Designing a minibinder for an archaeal PUA domain-containing protein

The binder covers a surface of this archaeal PUA domain-containing protein where a helix offers nonpolar and aromatic side chains, bordered by charged residues. All structures and binding effects here are estimates computed by a model, and none has been measured.

Target: MDEELRRIRAIAEYQFGNGAGLALFPDDARIVHSRNTGRIRHIYLGSTLLATFRPNDGVFTLTIAAAKRLIADISDLAYTVTVREEVAEFISKGKNVFAKHVLSAGEKIRPGDEVIILTKAEVIGVGKALLLSEEMKAFKIGVAVKTRRGAETDA

Starting binder, 85 residues: MSRRERIRELLDELERLIDEVPSERVRERFRREWEKVRRAFEDGGDALAAARAFIVADKEERPVVASRAQPLVVVDLKLELEALQ

A model of the two together, with the target as the first chain:
Amino acid sequence: MDEELRRIRAIAEYQFGNGAGLALFPDDARIVHSRNTGRIRHIYLGSTLLATFRPNDGVFTLTIAAAKRLIADISDLAYTVTVREEVAEFISKGKNVFAKHVLSAGEKIRPGDEVIILTKAEVIGVGKALLLSEEMKAFKIGVAVKTRRGAETDA
Amino acid sequence: MSRRERIRELLDELERLIDEVPSERVRERFRREWEKVRRAFEDGGDALAAARAFIVADKEERPVVASRAQPLVVVDLKLELEALQ
């Protein structure tokens, strides 16, 4: 196995838990490095971007395609935020998730985590959690997830 | 470079990153877990189990750590320890 492939899979396992490495990065995943630093920058499957490596955090941000791979392969993925259906179109277009929108959130979520935003188990976005799981469920005001990509905007 | 020498380099780098953690409580916790990894590695114990415990501690403290160990160093250490076994 390619050493770099093992490495990115291990980062995914650290970030998202067991099974995430293979779910995100199959054997034919293609690693693109930064021209300036030589460090890992983007991971593709064919022409489809799956993930971008954030050097300051040492973890990945996901595309909608990658999020769908995780949801399909991992039945109890901890890094999900489920929202009310009436805000689904809003979130799919890239708008933020407010705490009042949240129906459930994975217990392990902490501020800064990359999370997958769901409605009825469908992926509608990905972004950065701004609250702890309990805060998302308890707060009536404030942004719970800063959406980075909505499902309609990531085409 | 040998695998054992690479592991020592990663442990040294992790120690330097731990020293930069501003919170005394978190720094002390990380130092204790780091020492378990180093001791197990040098003494032929279960260094991989100790490294996994360090990862748990690191993830638990993420929200409170303003300056912290990069996950890449910890992940690389775990991979090298796995390959050593």

At the start, binder helix 3 meets target Y14 through I55, D58 and K59, while R62 forms a salt bridge with target D113. Helix 4 lays P71, L72, V75 and L79 across target R7, A10, I11 and Y14, and its D76 pairs with target R7.

Each mutant is compared with the parent sequence, the best design so far. Residues belong to the binder unless marked as the target's.

1. Q: What do R62→Y, D76→I and L79→F do to binding? A: They are predicted to impair it severely, so the parent sequence stays. No reliable pose emerges. Tyrosine and isoleucine cannot reproduce the salt bridges to target D113 and R7, and phenylalanine adds bulk where leucine rests on target R7 and A10. Any of these could contribute.

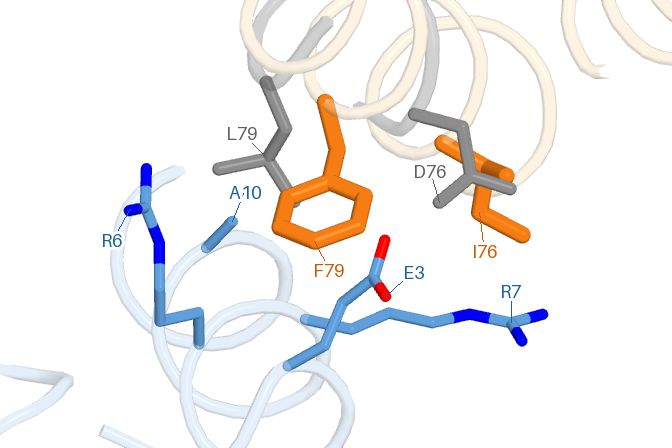
L79→F and D76→I near target E3, R6, R7 and A10, with old side chains gray, new ones orange and target residues blue. The close-ups each come from a single predicted structure, whose polar contacts are dashed; the discussion ignores those that don't recur across predictions.

2. Q: How do P71→L and L79→Q look for binding? A: Unremarkable: predicted binding hardly changes, and neither is kept. Position 71 stays against target Y14 and trades target G58 for I11. Q79 gives up leucine's packing on target R7 and A10 to lie against target R6 and hydrogen-bond to its backbone. R68 also meets target F53 and the like-charged R39. Gains and losses may cancel.

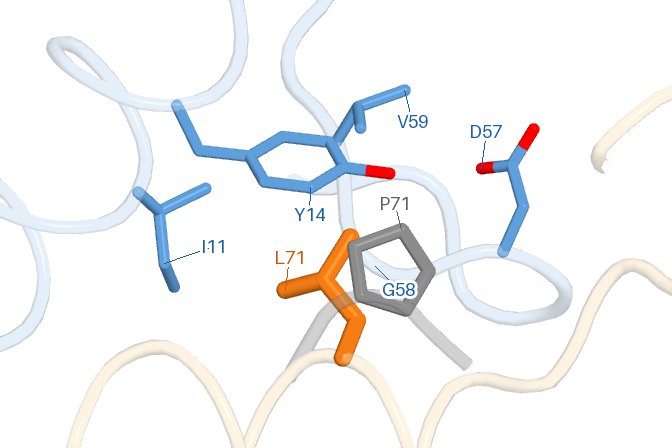
P71→L beside target I11, Y14 and G58.

3. Q: After D58→P, E60→D and D76→Q, does the binder attach better? A: No, it is predicted to attach far less well, and the mutant is dropped. The model cannot place it with confidence. Proline removes the hydrogen bond to target Y14 and may distort helix 3, while glutamine lacks the charge that pairs with target R7. E60 only grazes target R110 to begin with.

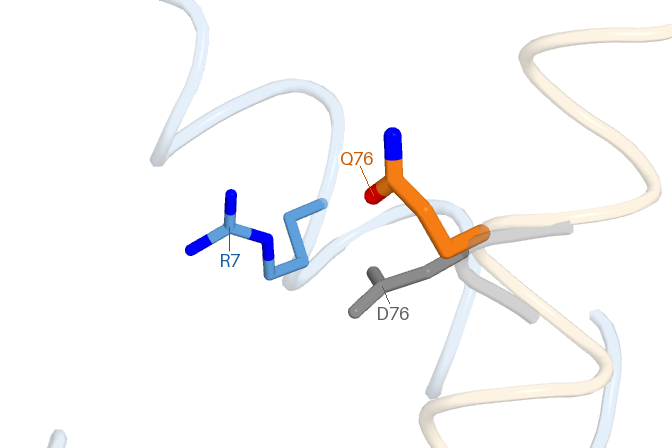
D76→Q beside target R7.

4. Q: Does P63→G weaken or strengthen the association? A: Neither, in the prediction, so the parent sequence stands. Proline rests against target R110, whereas glycine merely brushes target Y14. R62 now leans on target R110, perhaps making up for the loss.

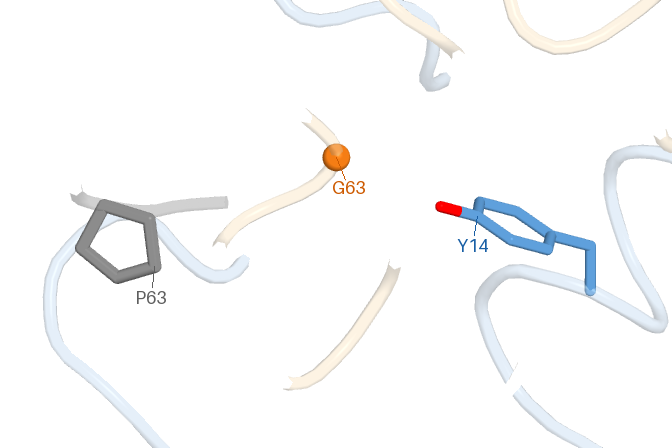
P63→G near target Y14, with the old binder laid onto the new pose.

5. Q: Would D58→V compromise the hold on the target? A: Unlikely; the predicted hold tightens greatly, and this becomes the parent sequence. Valine loses aspartate's hydrogen bond to target Y14 and scarcely touches the ring. However, K59 gains a hydrogen bond to the backbone of target Q15, and R62 gains one to the backbone of target K108, despite nearing the positive target R110. Removing a charge that is costly to bury may let helix 3 settle better.

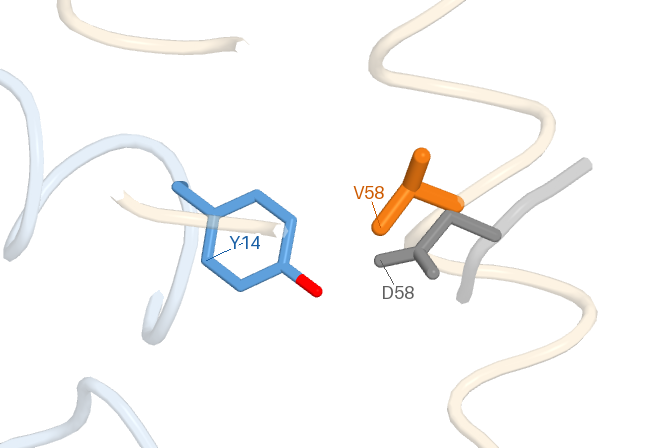
D58→V beside target Y14.

6. Q: What's the verdict on E60→R, S67→A and L72→R? A: Unfavourable, with much weaker predicted binding, so all are discarded. L72 sits against target I11, F53 and G58, a nonpolar patch where arginine finds no stable contact. R60 loses a faint touch on target R110, and A67 only skims target N56 and D57. The pose shifts, parting R62 from target K108 and L79 from target R7. Losing the leucine is a plausible cause, though it is not isolated.

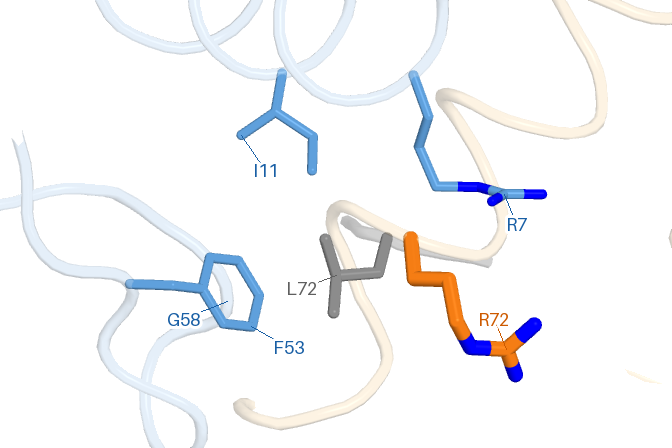
L72→R near target R7, I11, F53 and G58.

7. Q: What do R62→A, L72→E and V75→L do to binding? A: They sharply impair predicted binding and are not kept. Alanine gives up arginine's links to target K108, R110 and D113. E72 leaves the nonpolar patch for a salt bridge with target R39, and L75 trades target A10 for I11 while staying on Y14. The new charge pair apparently cannot repay the losses.

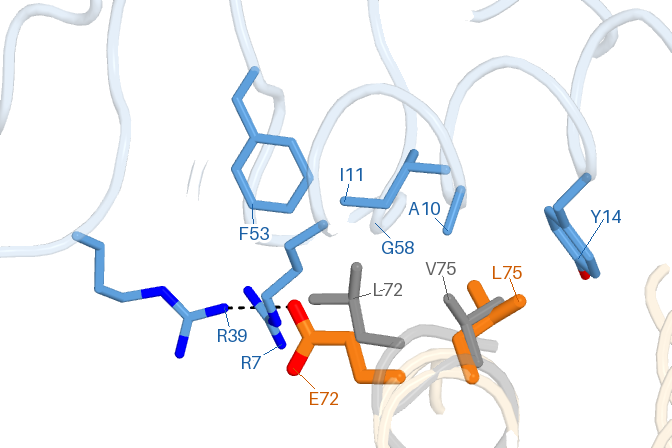
L72→E and V75→L among target A10, I11, Y14, R39 and F53.

8. Q: How does P63→G look now that the parent sequence carries V58? A: Unremarkable, with predicted binding about the same, so it is not adopted. Neither proline nor glycine makes a lasting target contact here. L72 slips away from target G58 at little apparent cost.

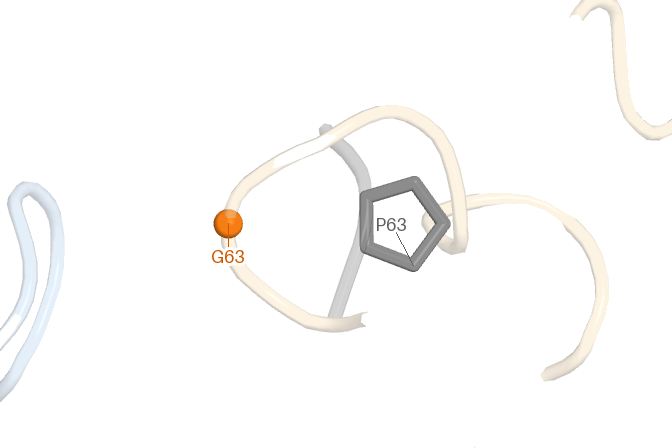
P63→G with the old binder laid onto the new pose and no target residue close enough to draw.

9. Q: Does the binder attach better after E9→A? A: No, it is expected to attach about as before, and the parent sequence remains. This helix 1 position has no steady contact with the target in either form, which probably explains why its charge matters little.

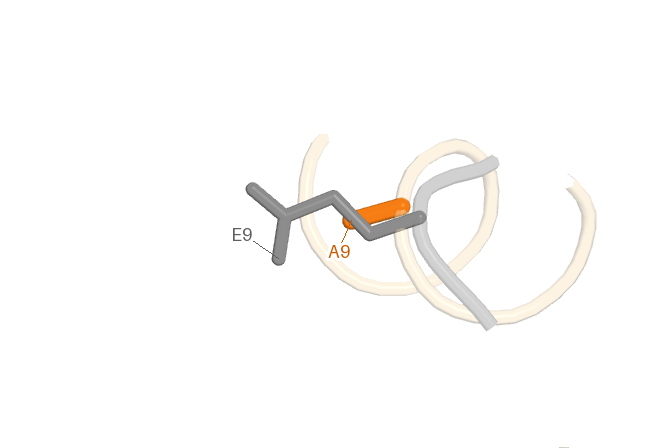
E9→A, with no target residue close enough to draw.

10. Q: Do V58→L, R62→Q and P71→H weaken or strengthen the association? A: They weaken it greatly in the model and are rejected. No dependable pose is found. Glutamine cannot form the salt bridge to target D113, while leucine and histidine may crowd target Y14. Their separate effects are unknown.

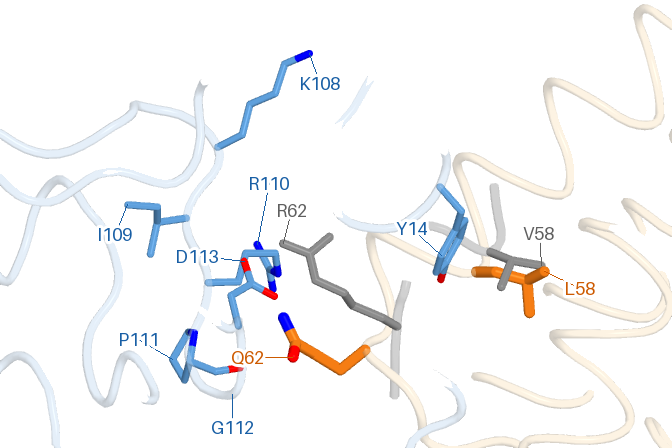
R62→Q and V58→L near target Y14, K108, R110 and D113.

11. Q: Would E60→D, R62→Y and L79→I compromise the hold? A: Yes, severely according to the prediction, so the parent sequence is retained. The binder's placement is uncertain. Tyrosine removes the charge facing target D113, aspartate shortens a side chain at the edge of target R110, and isoleucine reshapes the one lying on target R6, R7 and A10. Loss of R62 is a recurring suspect, though never tested alone.

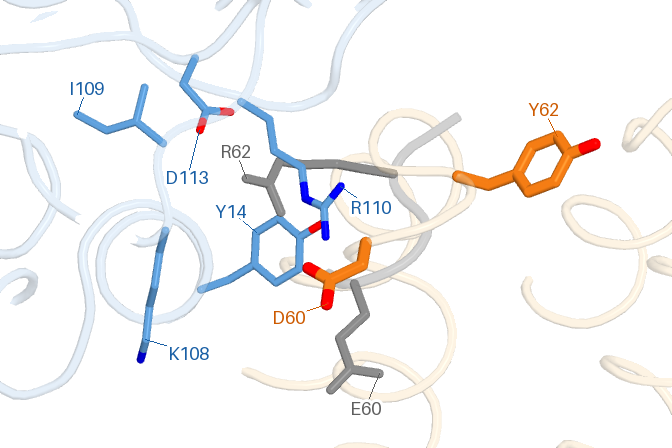
R62→Y and E60→D near target K108, R110 and D113, with the mutant laid onto the earlier design's pose.

12. Q: What's the verdict on S67→K and L79→M? A: Unfavourable: predicted binding is weaker, and neither is carried forward. M79 keeps leucine's packing on target R6, R7 and A10 and adds a hydrogen bond from its backbone to target R6. K67 just grazes target N56, as serine does, along with target D57. These contacts do not explain the decline.

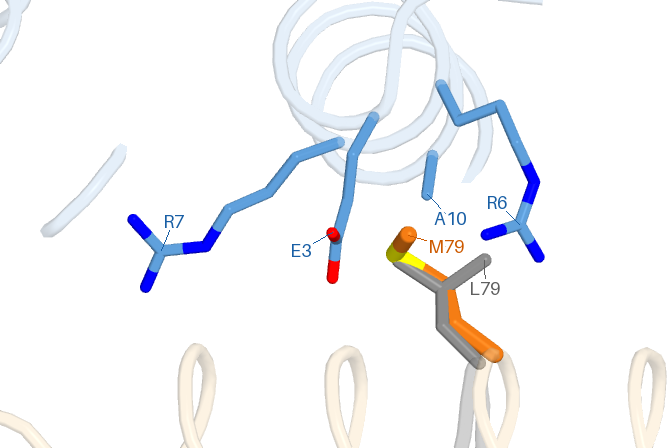
L79→M beside target R6, R7 and A10.

13. Q: What do R68→P and V75→I do to binding? A: They enhance predicted binding, and both enter the parent sequence. Arginine hardly reaches target N56, whereas proline nestles against target N56 and D57 and may stiffen the binder's loop. Isoleucine keeps valine's contacts with target A10 and Y14, and its extra carbon extends the packing to target I11. Either or both may help.

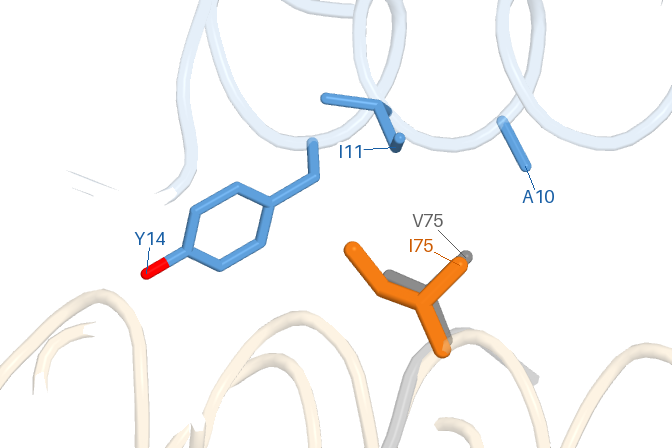
V75→I against target A10, I11 and Y14.

14. Q: How do K59→I and E82→Y look for binding? A: Poor; predicted binding deteriorates greatly, and both are dropped. I59 still lies on target Y14 but loses lysine's hydrogen bonds to target Y79 and the backbone of target Y14 and Q15. Y82 replaces a salt bridge to target R6 with simple packing. I55, R62 and P68 also lose packing contacts. New links from R3 to target E3 and from R62 to target Y79 apparently fail to compensate.

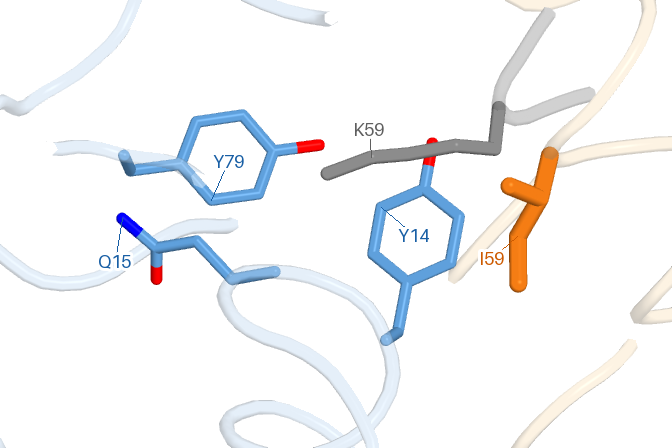
K59→I near target Y14, Q15 and Y79.

15. Q: After P63→G and A69→D, does the binder attach better? A: Yes, it is predicted to attach better, and this is the new parent sequence. Where alanine has no steady contact, D69 forms a salt bridge with target R39. G63 gives up proline's contact with target R110, and L72 loses target G58 but stays on the nonpolar patch. Since P63→G alone is neutral in earlier backgrounds, the salt bridge is the likelier source of the gain.

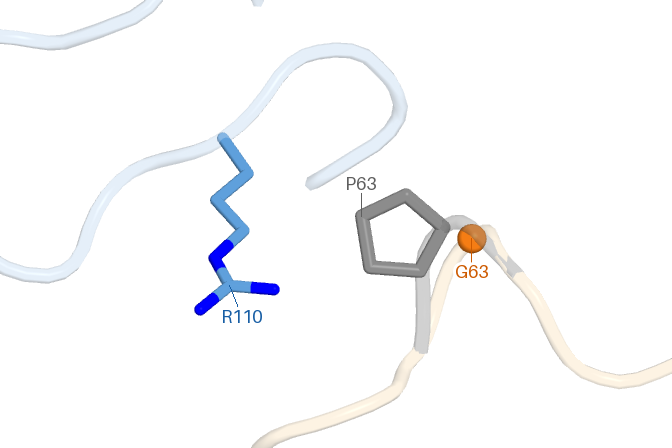
P63→G near target R110.

16. Q: Does K78→M weaken or strengthen the association? A: It is predicted to do neither and is left out. Lysine only brushes target A10, and methionine makes no persistent contact, so the position seems peripheral.

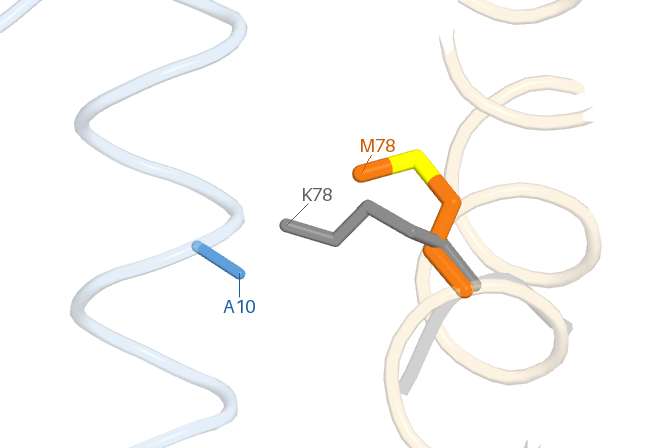
K78→M near target A10.

17. Q: Would S2→T, V64→Y and S67→N compromise the hold? A: Unlikely; the modelled hold tightens, and all are kept. None of these positions touches the target steadily before or after. V58 now settles against target Y14, which hints at an indirect effect, but the contacts do not reveal which substitution matters.

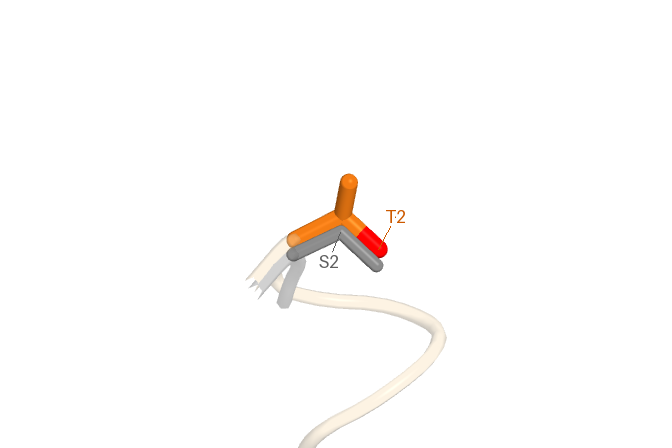
S2→T, with no target residue close enough to draw.

The best design overall is this last mutant, carrying S2→T, D58→V, P63→G, V64→Y, S67→N, R68→P, A69→D and V75→I. Its interface is confidently modelled, and its predicted binding is far better than that of the start.

Final binder: MTRRERIRELLDELERLIDEVPSERVRERFRREWEKVRRAFEDGGDALAAARAFIVAVKEERGYVANPDQPLVVIDLKLELEALQ

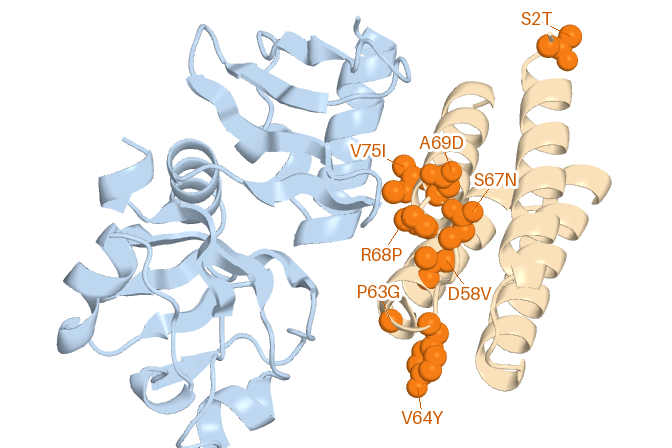
The final complex, with the target pale blue, the binder pale orange and side chains that differ from the start as orange spheres.

What does this target want? The predictions favor nonpolar cover over target A10, I11, Y14 and F53, supplied by I55, V58, P71, L72, I75 and L79, with P68 against target N56 and D57. The clearest single lesson is valine rather than aspartate at 58. Around this core, they favor K59 donating hydrogen bonds to target Y14, Q15 and Y79, R62 reaching target D113 and the K108 backbone, and aspartates at 69 and 76 facing target R39 and R7.

They argue against a charge at 72 and against replacing K59, R62 or D76, although each of these warnings rests on mutants with several substitutions. The single substitutions tried at 9, 63 and 78 make little predicted difference.